# Side-chain substitutions in a nanobody against a Mycenaceae stress-response A/B barrel protein

The starting design is a 115-residue nanobody (VHH) modelled against a largely helical patch of a stress-response A/B barrel domain-containing protein from Mycenaceae. Every structure and outcome described here comes from computation, not from measurement.

Target sequence: MTAGRARAIAVFKTRTQLSPDDVRASLNHMIEAVKGLPIIQENFLKYEVSIKSERPSGTLASELGLQETEFSAMVLMEAESQDKIHKTLTDPGYRKLLAGALEHFTEREHFHFFPAEVTTVIDK

Starting design: QLQLVESGGGLVQAGGSMRLSCAASRNIDDFALGWHRQAPGKQRELVAKIWDVFTLYADSVKGRFTISRDNTKNTVYLQMNSLKVEDTAVYYCAAADLTDLPRYWGQGTQVTVSS

This is the structural model for those sequences.
Amino acid sequence: MTAGRARAIAVFKTRTQLSPDDVRASLNHMIEAVKGLPIIQENFLKYEVSIKSERPSGTLASELGLQETEFSAMVLMEAESQDKIHKTLTDPGYRKLLAGALEHFTEREHFHFFPAEVTTVIDK
Amino acid sequence: QLQLVESGGGLVQAGGSMRLSCAASRNIDDFALGWHRQAPGKQRELVAKIWDVFTLYADSVKGRFTISRDNTKNTVYLQMNSLKVEDTAVYYCAAADLTDLPRYWGQGTQVTVSS
């Protein structure tokens, strides 16, 4: 039995009323709350939060002829199966935490979510 | 269902202070709470929100207004300092059920800031 790799990815634009420091402080608190949920510990292999870099490093996007994204945060979730992701995300404890986080961080129309398949290209 | 009743509004001179209260009909532990306002001829706008330990303020009120809650009294507050004429509006208490139910609104309380 080989462990599967299923992902879900959320990307969102943080509210303009929150400074970057506000976002980081609030996310640190949110991360501790997520870690405290038994369903997360049971089902997830990874729960990662990425914040858009504050540096004007849009230099790389410019160098590549690309636009900077409007999204300012990403959550990467990984489990052995999509079923485990679904069970976790529909857990009442997680749903309540997510609803509160959405009220604080973003507007629902600025929150995008998709399940993902993983193909490992380089594994060092 | 949740009922919300605002109090504490009225007339105040510019530069003054006022505290609004919002009493909830039951326990508010599982709610995100907030204040919105609507001035004559304008759309209702967010003033402040509180969820758990987090607060959020409209830019126009940052540093002057403070939202707080007392879950043991099922009450949310808005302390308004350094009031300006442009703060004149009907202020509404709002609650969002974190278990995915609709939002609840109070009837509103009038705040009038005179110059």

Residues are numbered sequentially along each chain, without an antibody numbering scheme. The binder's CDR2 supplies most of the packing. Its W51 lies against target L97, G100, A101 and H104, its V53 against target H29, its F54 against target S26, H29 and H104, and its L56 against the target loop residues R15, Q17 and L18.

Target E103 is approached from all three CDRs. Binder A32 and A96 touch it, and binder K49 and R103 form salt bridges with it. K49 also hydrogen-bonds to the E103 backbone, while sitting near the like charge of target R15. Binder D30 rests on target K96 and forms a salt bridge with it, and binder L98 contacts target K96 and A99.

Each round makes one substitution in the parent, the best design up to that point.

## Round 1: L to D at position 56

In the L to D variant at position 56, the binder's predicted hold on the target is far weaker. The parent's leucine lies across target R15, Q17 and L18, whereas the aspartate variant cannot be placed on the target with confidence. An acid might seem a good partner for R15, but the result suggests that this loop is better served by nonpolar packing than by a short, charged group that is costly to remove from water. Leucine stays.

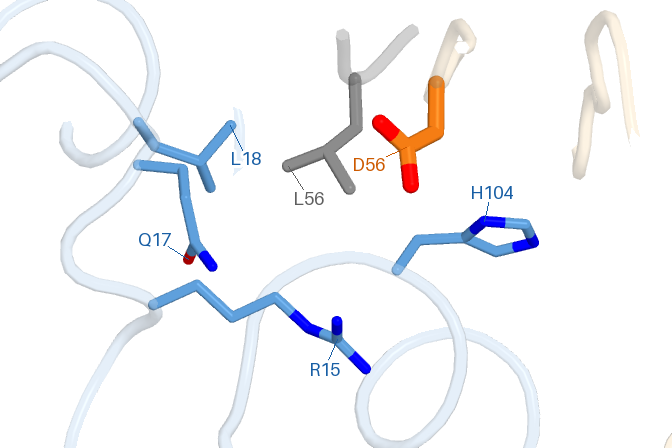
L to D at binder position 56, with the old side chain in gray, the new one in orange, and target R15, Q17, L18 and H104 in blue. Throughout, dashed lines are the polar contacts of just the one model drawn; only those that persist from model to model count as bonds in the text.

## Round 2: Y to T at position 57

Carrying Y to T at position 57, the binder is predicted to bind far worse than the parent. This CDR2 tyrosine only grazes target Q17, yet with threonine no reliable binding arrangement emerges. So slight a contact does not explain the loss. The ring may instead support the shape of CDR2, and it is retained.

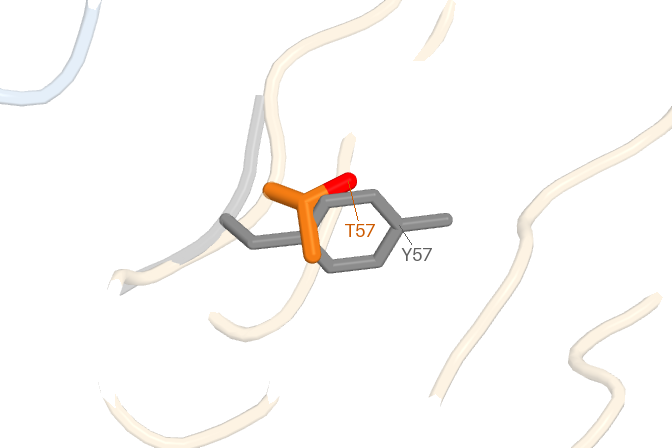
Y to T at binder position 57, with no target residue near enough to be drawn.

## Round 3: W to L at position 51

The expected effect on affinity of W to L at position 51 is strongly detrimental. Tryptophan covers target L97, G100, A101 and H104, and the leucine variant has no dependable placement. Glycine and alanine leave a shallow stretch of helix surface that a broad, flat ring can cover. Leucine, though also hydrophobic, is probably too small to do the same, and the parent keeps tryptophan.

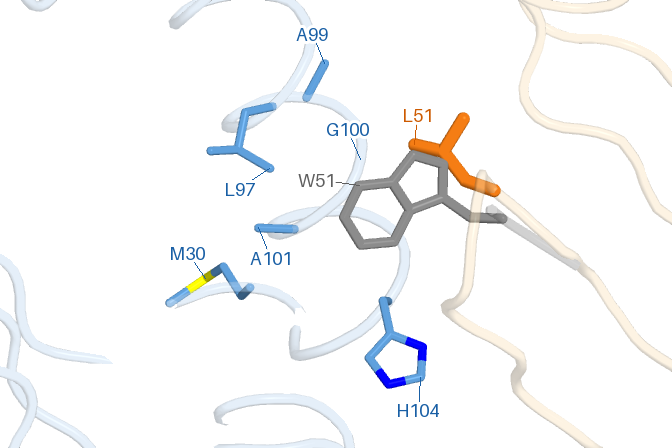
W to L at binder position 51, with target M30, L97, A99, G100, A101 and H104.

## Round 4: D to T at position 100

With D to T at position 100, the binder's modelled hold on the target is stronger. Neither residue at this CDR3 position makes a persistent contact with the target, so direct contacts do not account for the gain. Removing a negative charge could alter the loop's conformation or electrostatics, but that is conjecture. Binder T100 is carried forward.

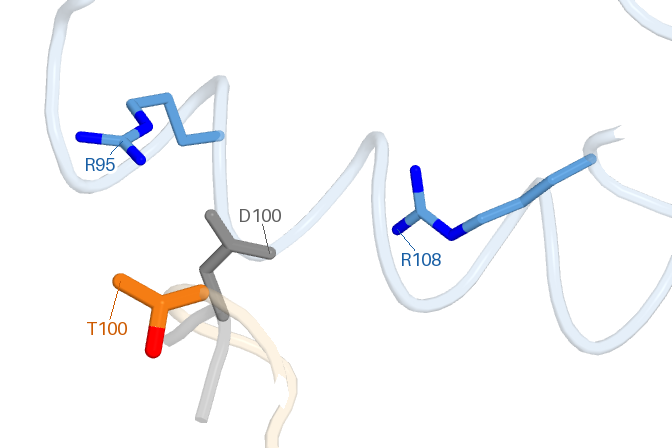
D to T at binder position 100, with target R95 and R108.

## Round 5: A to K at position 96

Carrying A to K at position 96, the binder is predicted to bind better than the parent. The lysine keeps alanine's contact with target E103, and binder K49 now packs against that glutamate too. A longer, positive side chain plausibly helps enclose the acid, although it forms no salt bridge here. Its closeness to the like charge of target R108 appears tolerable. Binder K96 joins T100 in the parent.

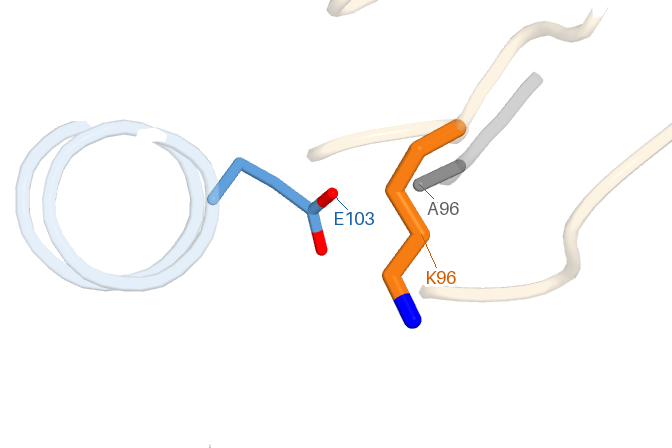
A to K at binder position 96, with target E103.

## Round 6: A to Y at position 32

The computed effect on affinity of A to Y at position 32 is strongly detrimental. This CDR1 alanine touches target E103, while tyrosine reaches target G100, E103 and H104 and hydrogen-bonds to H104. Binder K96 gains a salt bridge with target E103, and binder K49 loses its packing there. The added contacts would suggest an improvement, so the cost may lie in fitting a bulky ring into an already occupied region. Alanine stays.

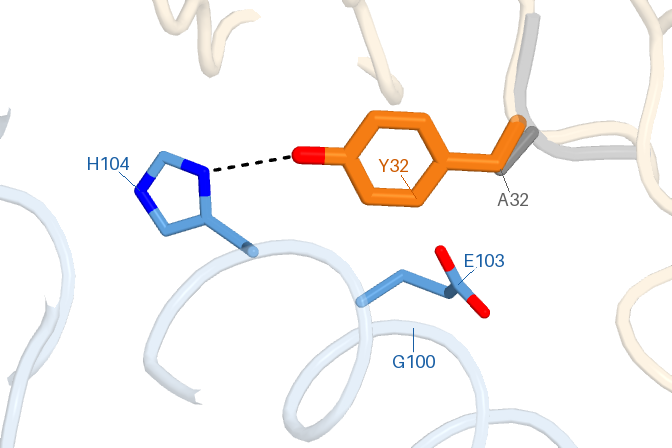
A to Y at binder position 32, with target G100, E103 and H104.

## Round 7: D to E at position 52

In the D to E variant at position 52, the binder's predicted hold is essentially unchanged. Aspartate has no lasting target contact in this parent, and the longer glutamate just brushes target H29. Binder W51 trades contact with target M30 for H104, and binder K49 stops packing against target E103. These shifts bring no net advantage, and the substitution is not kept.

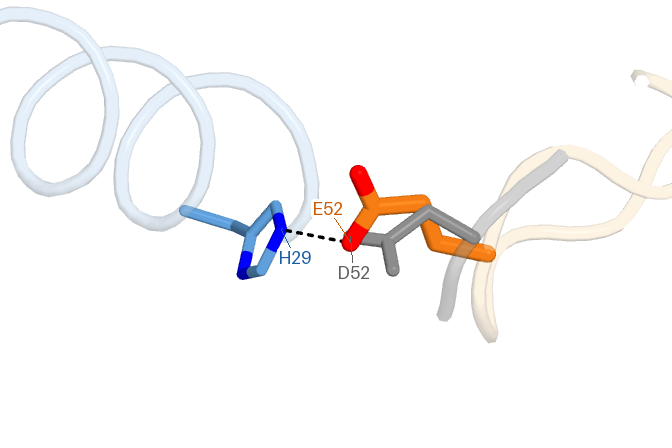
D to E at binder position 52, with target H29.

## Round 8: F to V at position 54

With F to V at position 54, the binder is expected to bind worse than the parent. Phenylalanine in this parent contacts target S26, H29, M30 and H104, and valine keeps all but M30. Binder W51 also leaves M30, picking up target H29, H104 and F105. Meanwhile, binder A32 loses target E103 and binder L56 loses target R15. The short, beta-branched valine may make the interface settle differently at the expense of contacts elsewhere. The parent is unchanged.

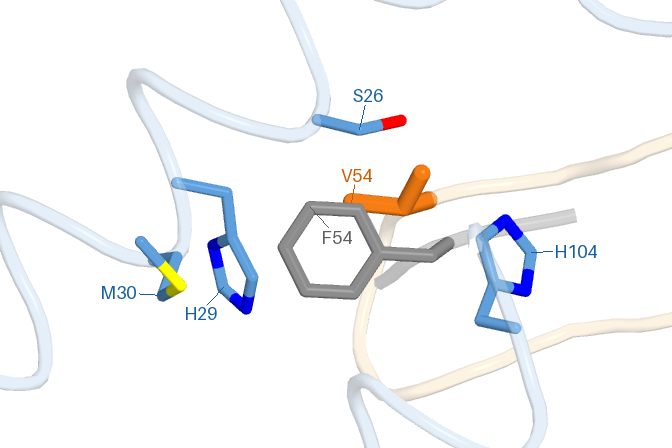
F to V at binder position 54, with target S26, H29, M30 and H104.

## Round 9: L to V at position 98

The predicted effect on affinity of L to V at position 98 is severely detrimental. In the parent, this CDR3 leucine rests on target A99 and G100, while the valine variant yields no trustworthy model of the complex. Valine is similarly nonpolar but shorter, so reach may matter where the target's own residues project so little. Leucine is retained.

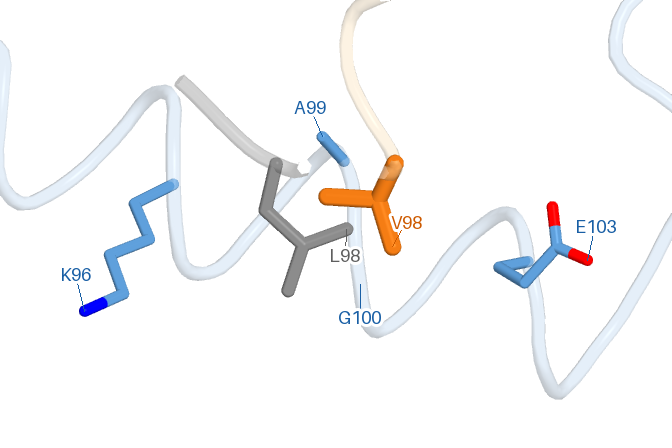
L to V at binder position 98, with target K96, A99, G100 and E103.

## Round 10: F to L at position 54

In the F to L variant at position 54, the binder's computed hold on the target is stronger. Leucine keeps the contacts with target S26, H29 and H104 and gives up M30. Binder W51 gains target H104, and binder D52 gains a hydrogen bond to target H29.

Valine touches the same target residues yet fares worse, so the difference seems to lie in the surroundings, where leucine preserves the contacts of binder A32 and L56. It may offer enough length to maintain the fit while leaving its neighbours more room than phenylalanine does. L54 is carried forward with binder K96 and T100.

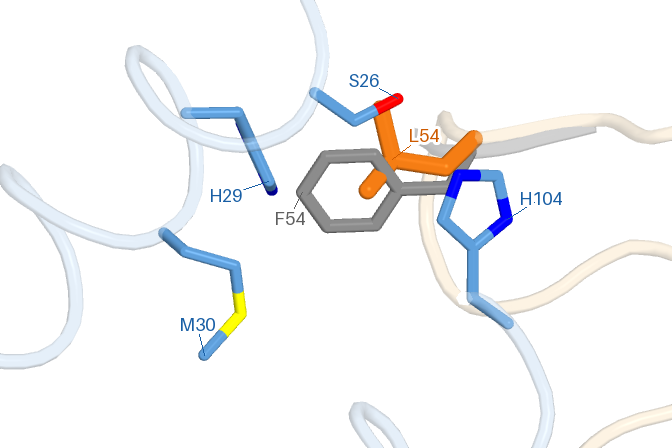
F to L at binder position 54, with target S26, H29, M30 and H104.

## Round 11: T to S at position 55

Carrying T to S at position 55, the binder is predicted to bind much like the parent. Threonine makes only glancing contact with target L18 and H104, and serine with H104 alone. The missing methyl group apparently contributes little to the interface. With nothing gained, threonine remains.

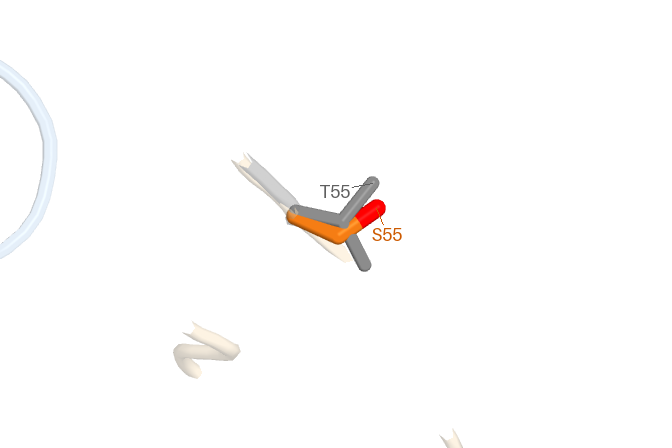
T to S at binder position 55, with no target residue close enough to appear.

## Round 12: D to E at position 52

Essentially no effect on affinity is expected from D to E at position 52 in the current parent. Aspartate now hydrogen-bonds to target H29, and glutamate keeps that bond while also packing against the histidine. Binder W51, however, loses target H104. The gain and loss may offset each other, and as in round 7 either acid serves. Aspartate stays.

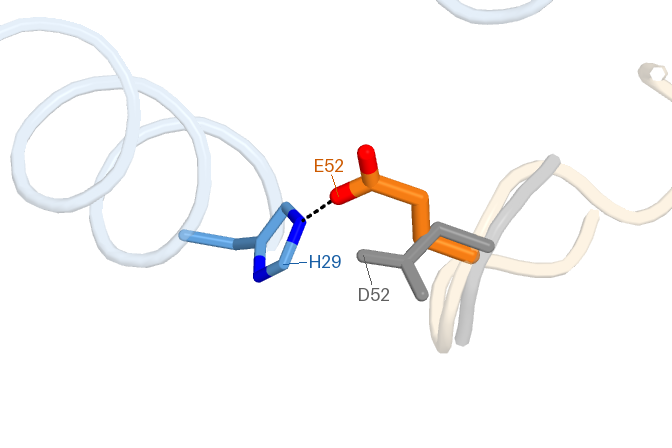
D to E at binder position 52, with target H29.

## Round 13: A to I at position 58

With A to I at position 58, the binder's modelled hold is about the same. Both side chains merely skim target Q17. The extra hydrophobic bulk finds no further target surface, consistent with a position at the rim of the interface, and is not adopted.

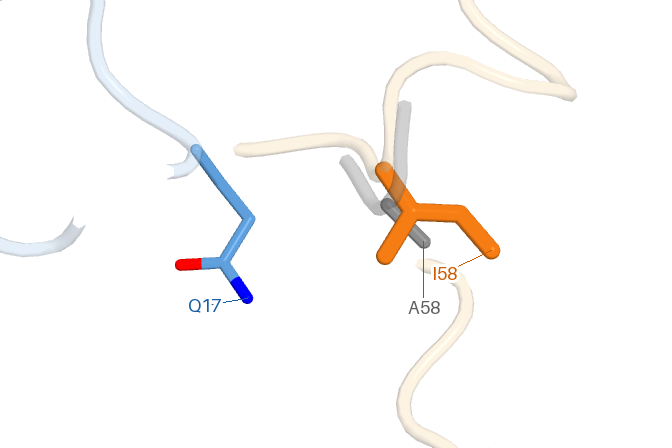
A to I at binder position 58, with target Q17.

## Round 14: L to F at position 56

Carrying L to F at position 56, the binder is predicted to bind worse than the parent. Phenylalanine retains target Q17 and L18 but loses R15. Binder K49 gives up its salt bridge with target E103, and gains packing and a backbone hydrogen bond at target H104. Target H29 loses contact with binder V53 and gains it with binder W51. The larger, rigid ring seems to displace useful neighbouring interactions, suggesting that shape matters here as well as hydrophobicity. Leucine is kept.

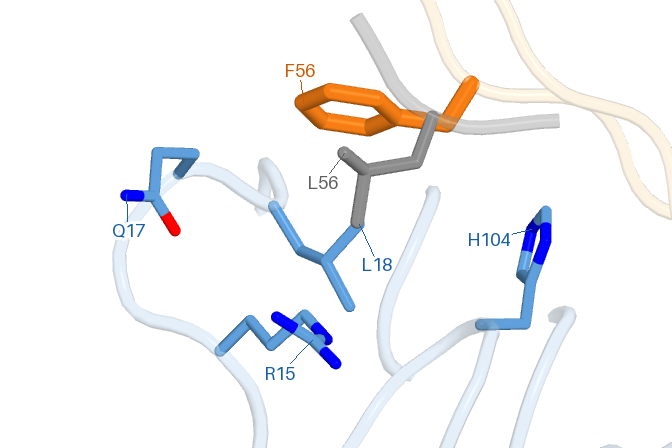
L to F at binder position 56, with target R15, Q17, L18 and H104.

## Round 15: A to Y at position 32

The expected effect on affinity of A to Y at position 32 in the current parent is detrimental. Where alanine touches only target E103, tyrosine again adds G100 and H104, with a hydrogen bond to the latter. Binder K96 gains a salt bridge with target E103, and binder L56 reaches target H104. No contact is lost, so the contacts leave the decline unexplained. Crowding, or the cost of burying polar groups, would fit both this round and round 6. Alanine remains.

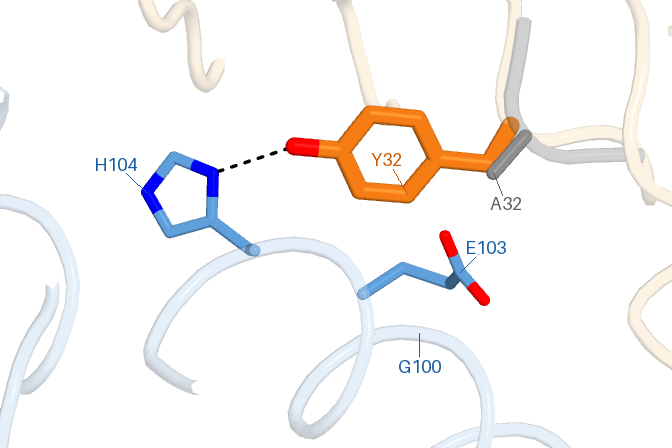
A to Y at binder position 32, with target G100, E103 and H104.

## Round 16: T to I at position 99

In the T to I variant at position 99, the binder's predicted hold is effectively unchanged. This CDR3 threonine lightly touches target K96, whereas isoleucine packs against it, and binder L56 gains target H104. Extra packing against a flexible lysine may be worth little. The parent keeps threonine.

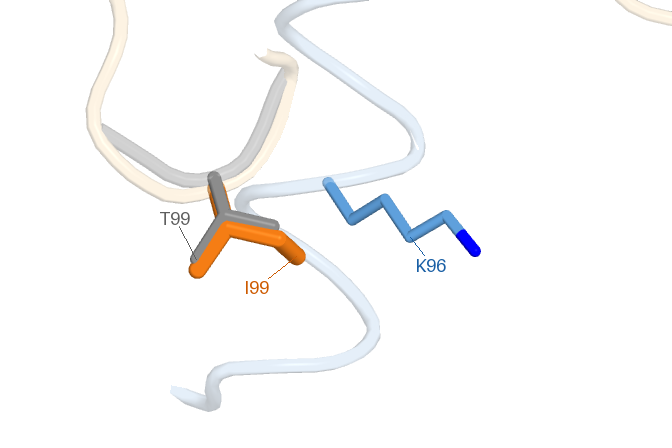
T to I at binder position 99, with target K96.

## The final design

The best design is the one from round 10, which combines D to T at position 100, A to K at position 96 and F to L at position 54. It is predicted to bind far better than the starting design, and its interface is modelled with confidence. That interface also includes a salt bridge between binder framework residue K62 and target D22.

Final design: QLQLVESGGGLVQAGGSMRLSCAASRNIDDFALGWHRQAPGKQRELVAKIWDVLTLYADSVKGRFTISRDNTKNTVYLQMNSLKVEDTAVYYCAAKDLTTLPRYWGQGTQVTVSS

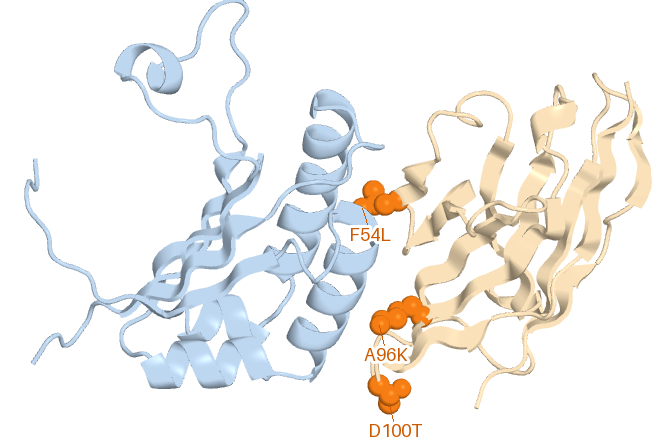
The whole final complex, with the target in pale blue, the binder in pale orange, and the side chains that differ from the start as orange spheres.

## What this target wants from a binder

The predictions favor closely fitted hydrophobic side chains: a broad tryptophan at binder position 51 over the target helix around G100 and A101, and leucines at binder positions 54, 56 and 98. These leucines meet the target at S26, H29 and H104, at the R15 to L18 loop, and at A99 and G100, respectively. At position 54, leucine is preferred to phenylalanine, and phenylalanine to valine.

Around target E103, the favored arrangement is a small alanine at binder position 32 with positive side chains at 49, 96 and 103, although of these charges only the lysine at 96 is tested by substitution. The predictions also prefer binder Y57 to threonine and binder T100 to aspartate, despite little or no direct contact. Either acid suits position 52, near target H29, and positions 55, 58 and 99 tolerate the substitutions tried without benefit.

The predictions argue against shrinking binder W51, Y57 or L98, placing aspartate or phenylalanine at position 56, and introducing tyrosine at position 32. On this surface, they favor side chains of suitable size and shape over those that simply add contacts.